The target was an Hpt domain-containing protein from Arthrobacter.

Target sequence: MMTTAEHAPDLLHREQLLDLADQLGPASCREFVGNYVAMWEGRFDRLRTAVIAADDAAAMDVVLSIKIASEMAGAQRLAALARCAQERLKQVGAADLASMLGVIAVCGQETMPCLLASLD

Starting nanobody (VHH), numbered sequentially along the chain: QVQLVESGGGVVQPGRSLRLSCAASGFTFSIYAMGWYRQAPGKQRELVAYISVFGSETRYADSVKGRFTISRDNSKNTMYLQMNSLKPEDTAVYYCARVHYGPDDVDYWGQGTQVTVSS

Computed backbone of the complex, before any changes:
């Protein structure tokens, strides 16, 4: 399945973070982003285990969780990967995501420190 | 193919330290939780320490808490166990393991490295 450079946006969508801060206030935005970062490892592990088990329902649940939370937090590259994963889940199934696990892990691990730094 | 190779075992006196290493290859190390397990003669294999996929969660057997530290370096595909204040009761073969669903669900084991603590 295709993931190419022309479909790999910047790690963060900074305007989304500004919009979230405007909606929630700066303190609540920091709390949301902090919780998003804290939950990342658990979400990834749920994805990995669902993919290995070929559990389509569990995989879809966590892919949607990653997609929605990443869109809200401004983690746009991770959100794009989750959208790709969602489509592959619909078309093929959870086992097909095995080849995406590495790129998703790297993306998330790069994203989280950048998000925390953006809260200065 | 999955390979887990332990090193760093040996014979030491009580109170001394050892550092075990587990070199992983044949799989994407950075997306798996990992663990150290040990088996003393005549006993069942037991969990010593567990580390989550990115290292934010660790767990220890009660008998080693405060003395042993698990860590990982995903850039080197290596997991470590720092063992301080070693006791004769720590004598065992120590195994590196790849964890599947949780510490009770190991899908690959290393060959093991002997640790002997005796005066």
């Amino acid at each position: 399945m295709m993931t190419t450079a022309e479909h790999a946006p910047d790690l963060l969508h900074r305007e989304q973070l500004l919009d979230l801060a405007d909606q929630l206030g700066p303190a609540s935005c920091r709390e949301f982003v902090g919780n998003y970062v804290a939950m990342w490892e658990g979400r990834f592990d749920r994805l990995r285990t669902a993919v290995i088990a070929a559990d389509d329902a569990a995989a879809m649940d966590v892919v949607l969780s990653i997609k929605i939370a990443s869109e809200m937090a401004g983690a746009q590259r991770l959100a794009a990967l989750a959208r790709c994963a969602q489509e592959r889940l619909k078309q093929v199934g959870a086992a097909d995501l095995a080849s995406m696990l590495g790129v998703i892990a790297v993306c998330g691990q790069e994203t989280m420190p950048c998000l925390l730094a953006s809260l200065d | 193919q999955v390979q887990l190779v332990e090193s760093g075992g040996g014979v030491v006196q009580p109170g001394r330290s050892l550092r075990l290493s587990c070199a992983a290859s044949g799989f994407t190390f950075s997306i798996y939780a990992m663990g150290w397990y040990r088996q003393a003669p005549g006993k069942q294999r037991e969990l010593v320490a567990y580390i989550s996929v990115f290292g934010s969660e660790t767990r220890y057997a009660d008998s080693v808490k405060g003395r042993f530290t698990i860590s990982r370096d995903n850039s080197k595909n290596t997991m470590y166990l720092q063992m301080n204040s070693l006791k004769p009761e720590d004598t065992a073969v120590y195994y590196c393991a790849r964890v599947h669903y949780g510490p009770d669900d190991v899908d690959y084991w290393g060959q093991g490295t002997q640790v002997t603590v005796s005066s």

All structures and binding effects described here were predicted computationally, and none was measured.

According to the prediction, the V99->W variant bound the target less well than the starting design, which remained the current lead. V99, in CDR3 of the binder, had only grazed target R48. The variant could not be placed reliably on the target, so contacts did not explain the loss, although tryptophan may have been too bulky for this site.

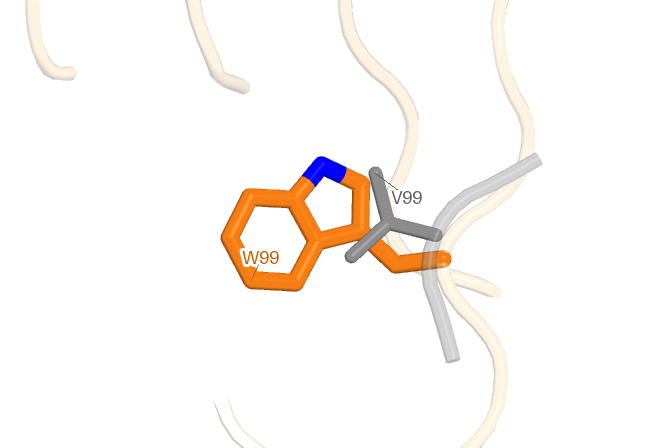
V99->W is shown with the old side chain in gray and the new one in orange; target residues, blue in the close-ups, are too distant to be drawn here. Throughout, dashed lines are the polar contacts of just the one model drawn; the discussion ignores those that don't recur across predictions.

G55->H, in CDR2, was of interest because it impaired predicted binding. The backbone of G55 had formed a hydrogen bond with target E41, and no dependable complex emerged with histidine. Glycine needs little room and permits unusual backbone angles, either of which may have helped the loop approach E41.

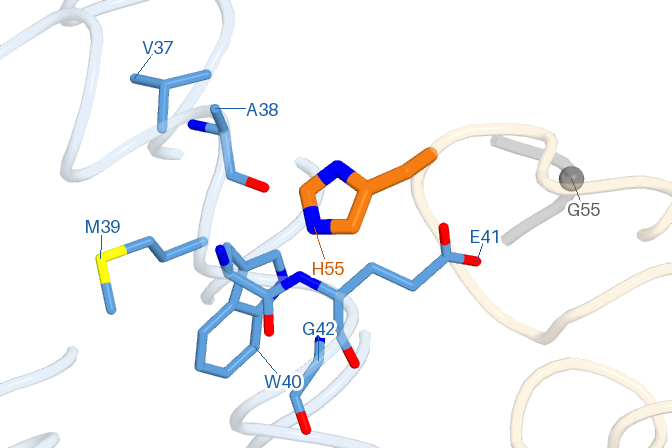
G55->H is overlaid on the earlier design's pose, beside target residues V37 to G42.

Predicted affinity following F54->V decreased relative to the current lead. In CDR2, F54 had rested against target W40, E41, F44, A105 and Q109 while its backbone hydrogen-bonded to E41. The binding mode with valine was uncertain, but a short, branched side chain probably could not span this helical surface as the ring had.

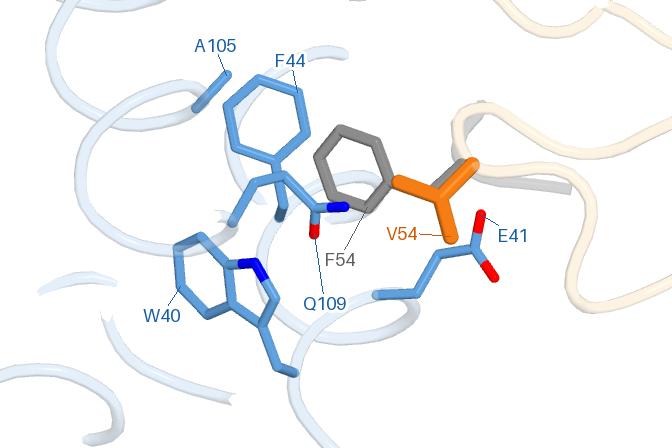
F54->V is overlaid on the earlier pose, with target W40, E41, F44, A105 and Q109.

The F54->Y variant was predicted to bind more weakly than the current lead. Tyrosine kept the aromatic ring and added only a hydroxyl, yet gave no reliable arrangement of the complex. The patch around target W40, F44 and A105 may have lacked either space or a hydrogen-bonding partner for that group.

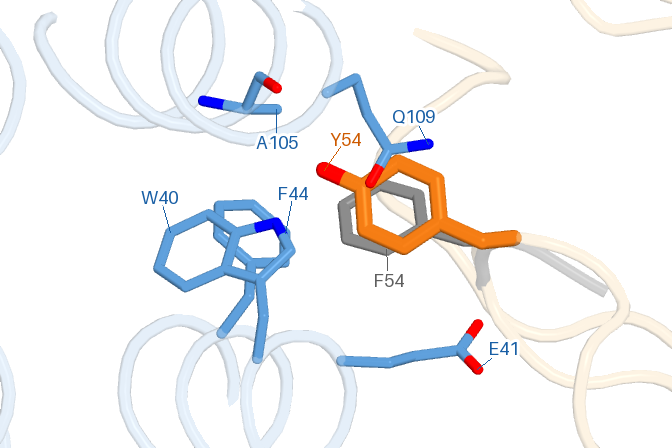
F54->Y is superimposed on the earlier pose, among target W40, E41, F44, A105 and Q109.

F54->L merited attention because it reduced modelled binding. Leucine preserved the hydrophobic character of the position, but its contacts could not be assigned with confidence. Together with the valine and tyrosine results, this suggested that the site preferred a flat, wholly nonpolar ring.

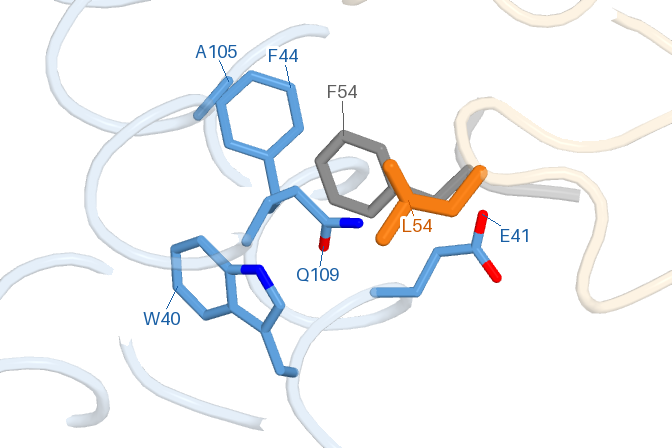
F54->L is laid onto the earlier pose, next to target W40, E41, F44, A105 and Q109.

Computed affinity after Y32->W, in CDR1, stayed at about the level of the current lead. Tryptophan lay against target I52 just as tyrosine had, so the larger ring appeared to be tolerated without adding anything. Y32 was retained.

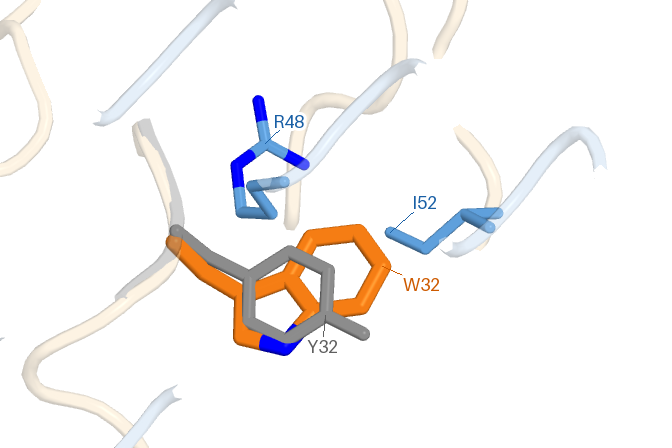
Y32->W is shown with target R48 and I52.

In the prediction, the S56->H variant bound about as well as the current lead. This CDR2 position kept its backbone hydrogen bond to target E41, while the serine side-chain bond gave way to histidine packing against the same residue. Binder V53 also lost its backbone bond to E41. The new packing may have offset these losses, and the substitution was not carried forward.

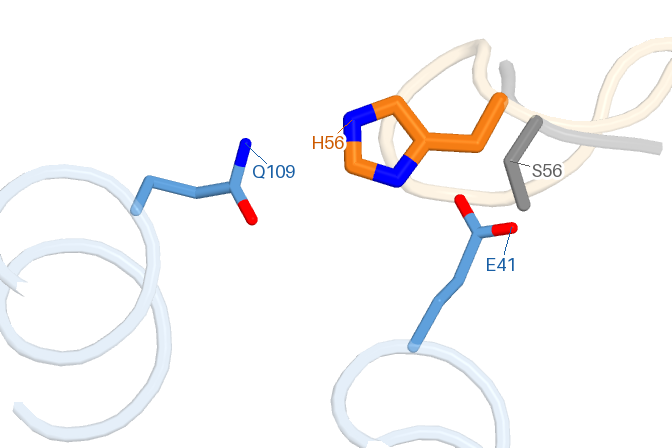
S56->H is shown with target E41 and Q109.

I31->V, in CDR1, was notable because it weakened predicted binding. I31 had nestled against target F44, R48 and L101 and made a backbone hydrogen bond to R48. Valine is only one carbon smaller, but the variant had no well-defined bound position, suggesting that the full reach of isoleucine mattered.

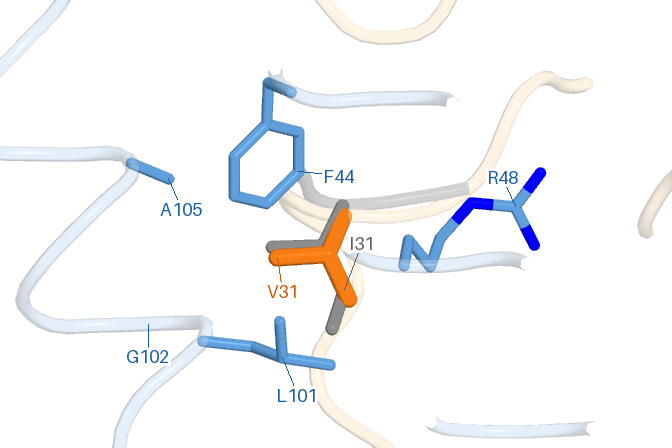
I31->V is shown with target F44, R48, L101, G102 and A105.

With the current lead as reference, predicted affinity increased following Y101->N in CDR3. Tyrosine had contacted target T49 and A53, whereas asparagine contacted only T49, and the backbone bond from binder V53 to target E41 disappeared. These losses did not explain the gain, though a smaller polar residue may have sat more comfortably beside T49. This variant became the current lead.

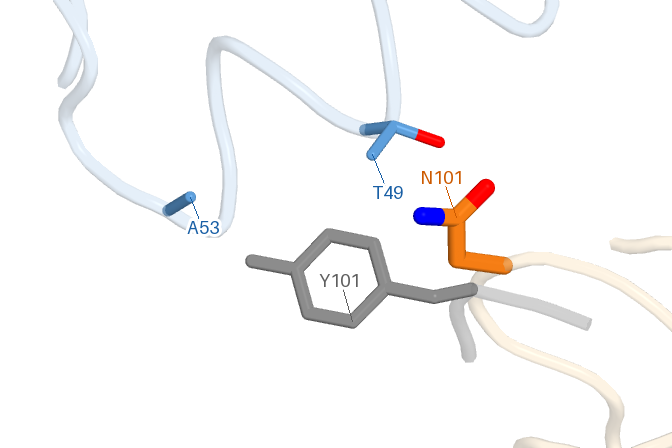
Binder substitution Y101->N is shown with target T49 and A53.

The V53->R variant was predicted to bind far less well than the current lead. In CDR2, V53 had packed against target E41 and F44, and no trustworthy complex was obtained with arginine. Although the nearby target E41 and D45 offered opposite charges, a long, charged side chain probably fitted poorly where compact valine had met F44.

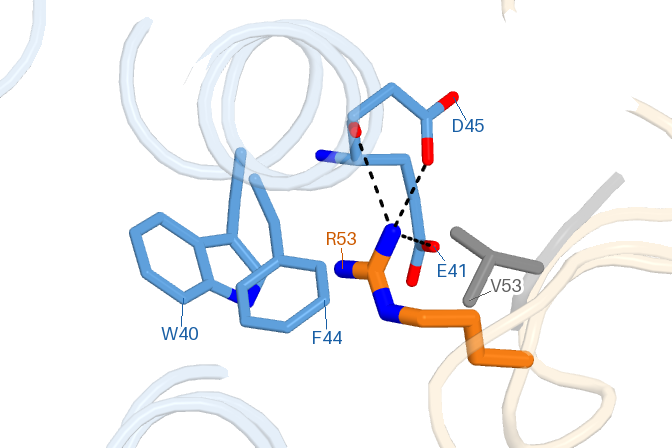
Binder substitution V53->R is shown with target W40, E41, F44 and D45.

E57->T, in CDR2, was of interest because it improved predicted binding. Both residues made only marginal contact with target E41, but neighboring binder S56 gained a backbone hydrogen bond to E41, an interaction also seen in the starting design. Removing a negative charge near the target glutamate may have eased repulsion and let the loop settle. T57 joined N101 in the current lead.

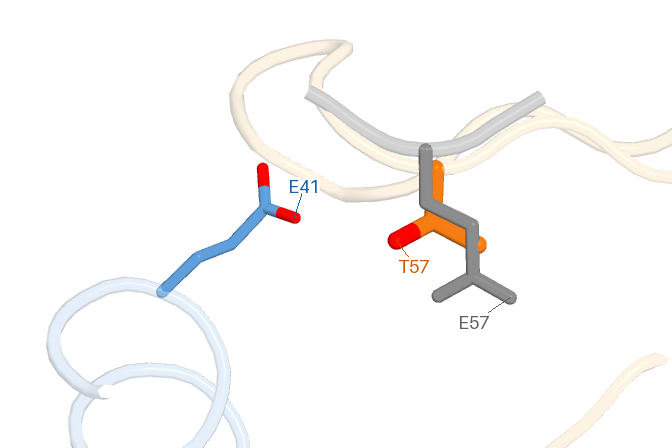
E57->T is shown with target E41.

Modelled affinity following I31->E fell far below that of the current lead. Isoleucine had supplied nonpolar contact with target F44, R48 and L101, and the glutamate variant could not be positioned with confidence. The cost of burying a carboxylate beside F44 and L101 probably outweighed any attraction to R48.

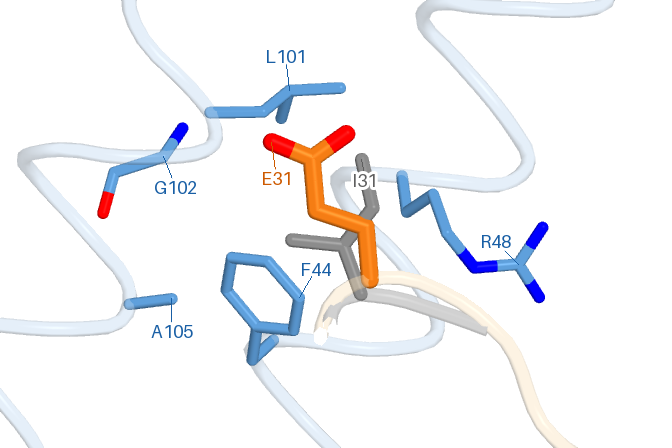
I31->E is overlaid on the earlier pose, with target F44, R48, L101, G102 and A105.

According to the prediction, the Y32->N variant bound more weakly than the current lead, in which Y32 lay against both target R48 and I52. Asparagine only brushed R48, and binder I31 also lost its packing against that arginine. The ring therefore seemed both to cover the target helix and to support the neighboring contact.

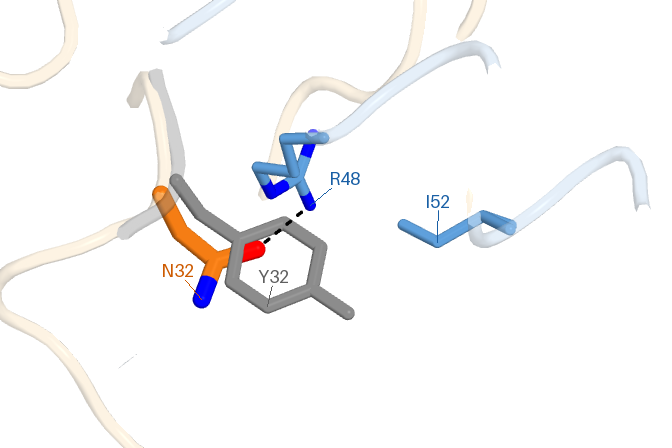
Y32->N is shown with target R48 and I52.

Y32->D merited attention because it impaired computed binding. Aspartate could in principle have paired with target R48, but it scarcely reached that residue. The contact with target I52 was lost, as was the packing of binder I31 against R48. The resemblance to the asparagine variant suggested that a complementary charge could not replace the ring.

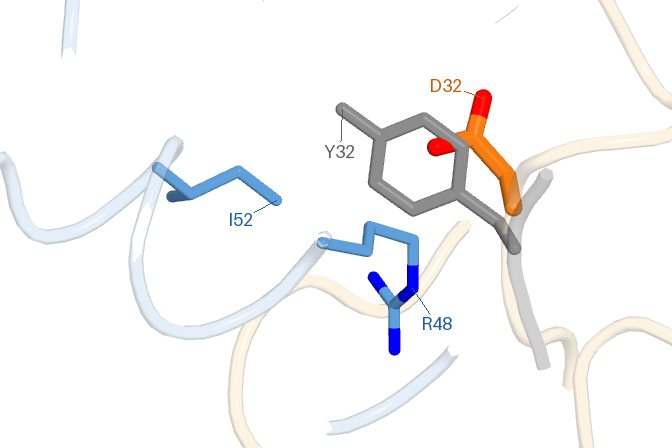
Y32->D is shown with target R48 and I52.

Predicted affinity after H100->N, in CDR3, rose relative to the current lead. Histidine had made a backbone hydrogen bond to target R48 and leaned on target T49 and I52. Asparagine gave up that packing, kept the backbone bond and added a side-chain hydrogen bond to R48. Its amide oxygen is a good acceptor for arginine, which plausibly more than repaid the lost packing. N100 was carried forward.

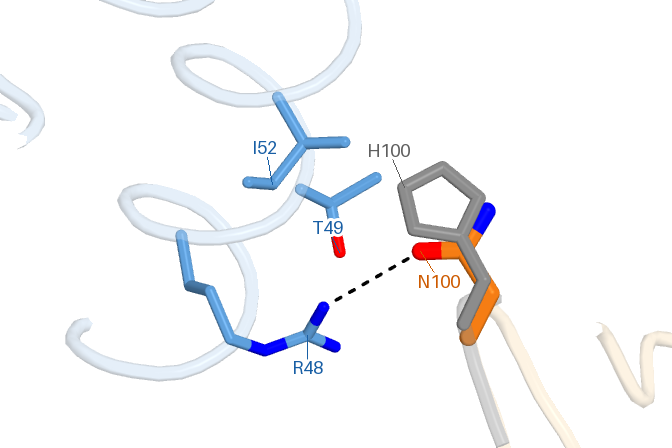
H100->N is shown with target R48, T49 and I52.

The F54->I variant was predicted to bind far more weakly than the current lead. F54 had still occupied the patch formed by target W40, E41, F44, A105 and Q109, and isoleucine yielded no credible bound arrangement. As with valine and leucine, an aliphatic side chain apparently could not reproduce the fit of the phenyl ring.

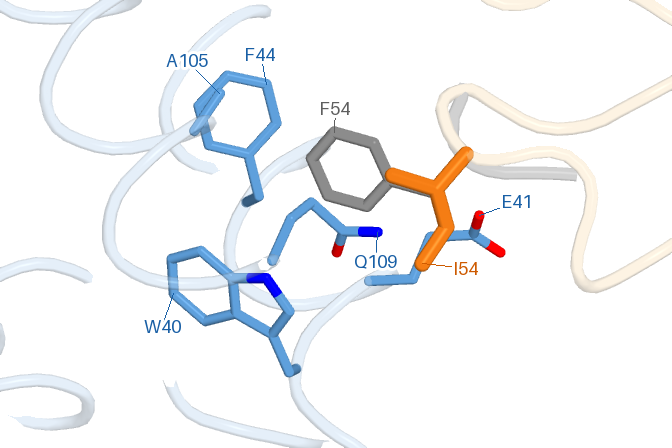
F54->I is superimposed on the earlier pose, with target W40, E41, F44, A105 and Q109.

A33->P, in CDR1, was notable because it strengthened predicted binding. Alanine had made no persistent contact with the target, whereas proline packed against target R48. The added surface may have accounted for the gain, and the constrained proline backbone may also have steadied binder I31 and Y32. P33 was incorporated into the current lead.

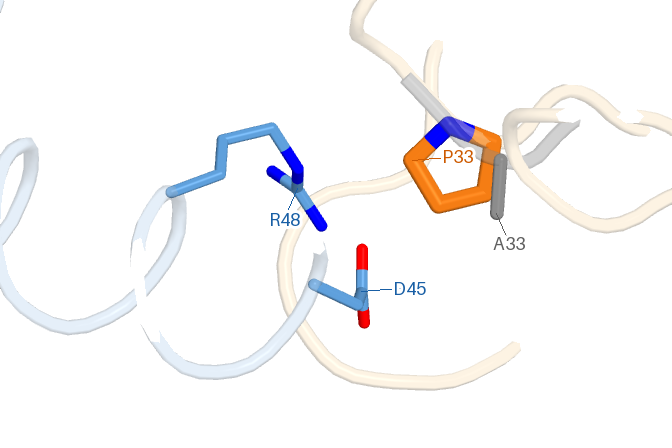
A33->P is shown with target D45 and R48.

Relative to the current lead, expected affinity decreased following Y32->Q. Tyrosine had packed against target R48 and I52, but glutamine made only glancing contact with either. Binder I31 lost its packing against R48, and binder N100 lost its side-chain hydrogen bond to it. This suggested that the aromatic ring helped to hold the arginine where its other partners could engage it, and Y32 was kept.

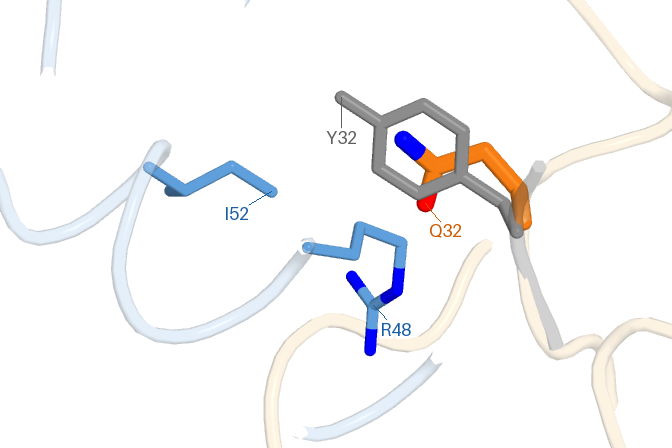
Y32->Q is shown with target R48 and I52.

The best design in the series combined A33->P, E57->T, H100->N and Y101->N. It was predicted to bind far better than the starting design, and its interface was modelled with confidence.

Final sequence: QVQLVESGGGVVQPGRSLRLSCAASGFTFSIYPMGWYRQAPGKQRELVAYISVFGSTTRYADSVKGRFTISRDNSKNTMYLQMNSLKPEDTAVYYCARVNNGPDDVDYWGQGTQVTVSS

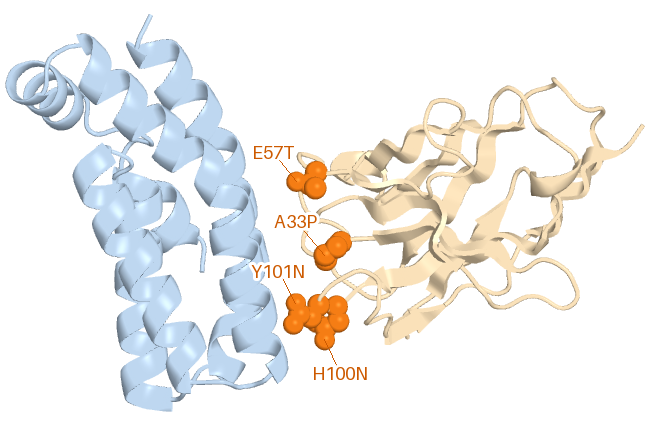
The whole final complex is shown with the target in pale blue, the binder in pale orange and the side chains that differ from the start as orange spheres.

Overall, the predictions favored a binder that fitted closely against the nonpolar helical surface around target F44 while hydrogen-bonding to target E41 and R48. In CDR2, this meant phenylalanine at position 54, which outperformed tyrosine and every aliphatic replacement tried, and compact valine at 53. Target E41 was held by the side chains of binder S52 and S56 and the backbone of residues 54 to 56. Glycine was preferred to histidine at 55, position 56 tolerated histidine, and neutral threonine was preferred to glutamate at 57.

Around target R48, the predictions favored isoleucine at binder position 31, an aromatic ring at 32, proline at 33 and a hydrogen-bonding asparagine at 100, with another asparagine at 101 beside target T49. They disfavored shortening I31, replacing Y32 with a nonaromatic polar residue and placing bulky tryptophan at 99. Charged residues at the nonpolar binder positions 31 and 53 were among the costliest changes in predicted binding, even though an opposite charge lay nearby on the target.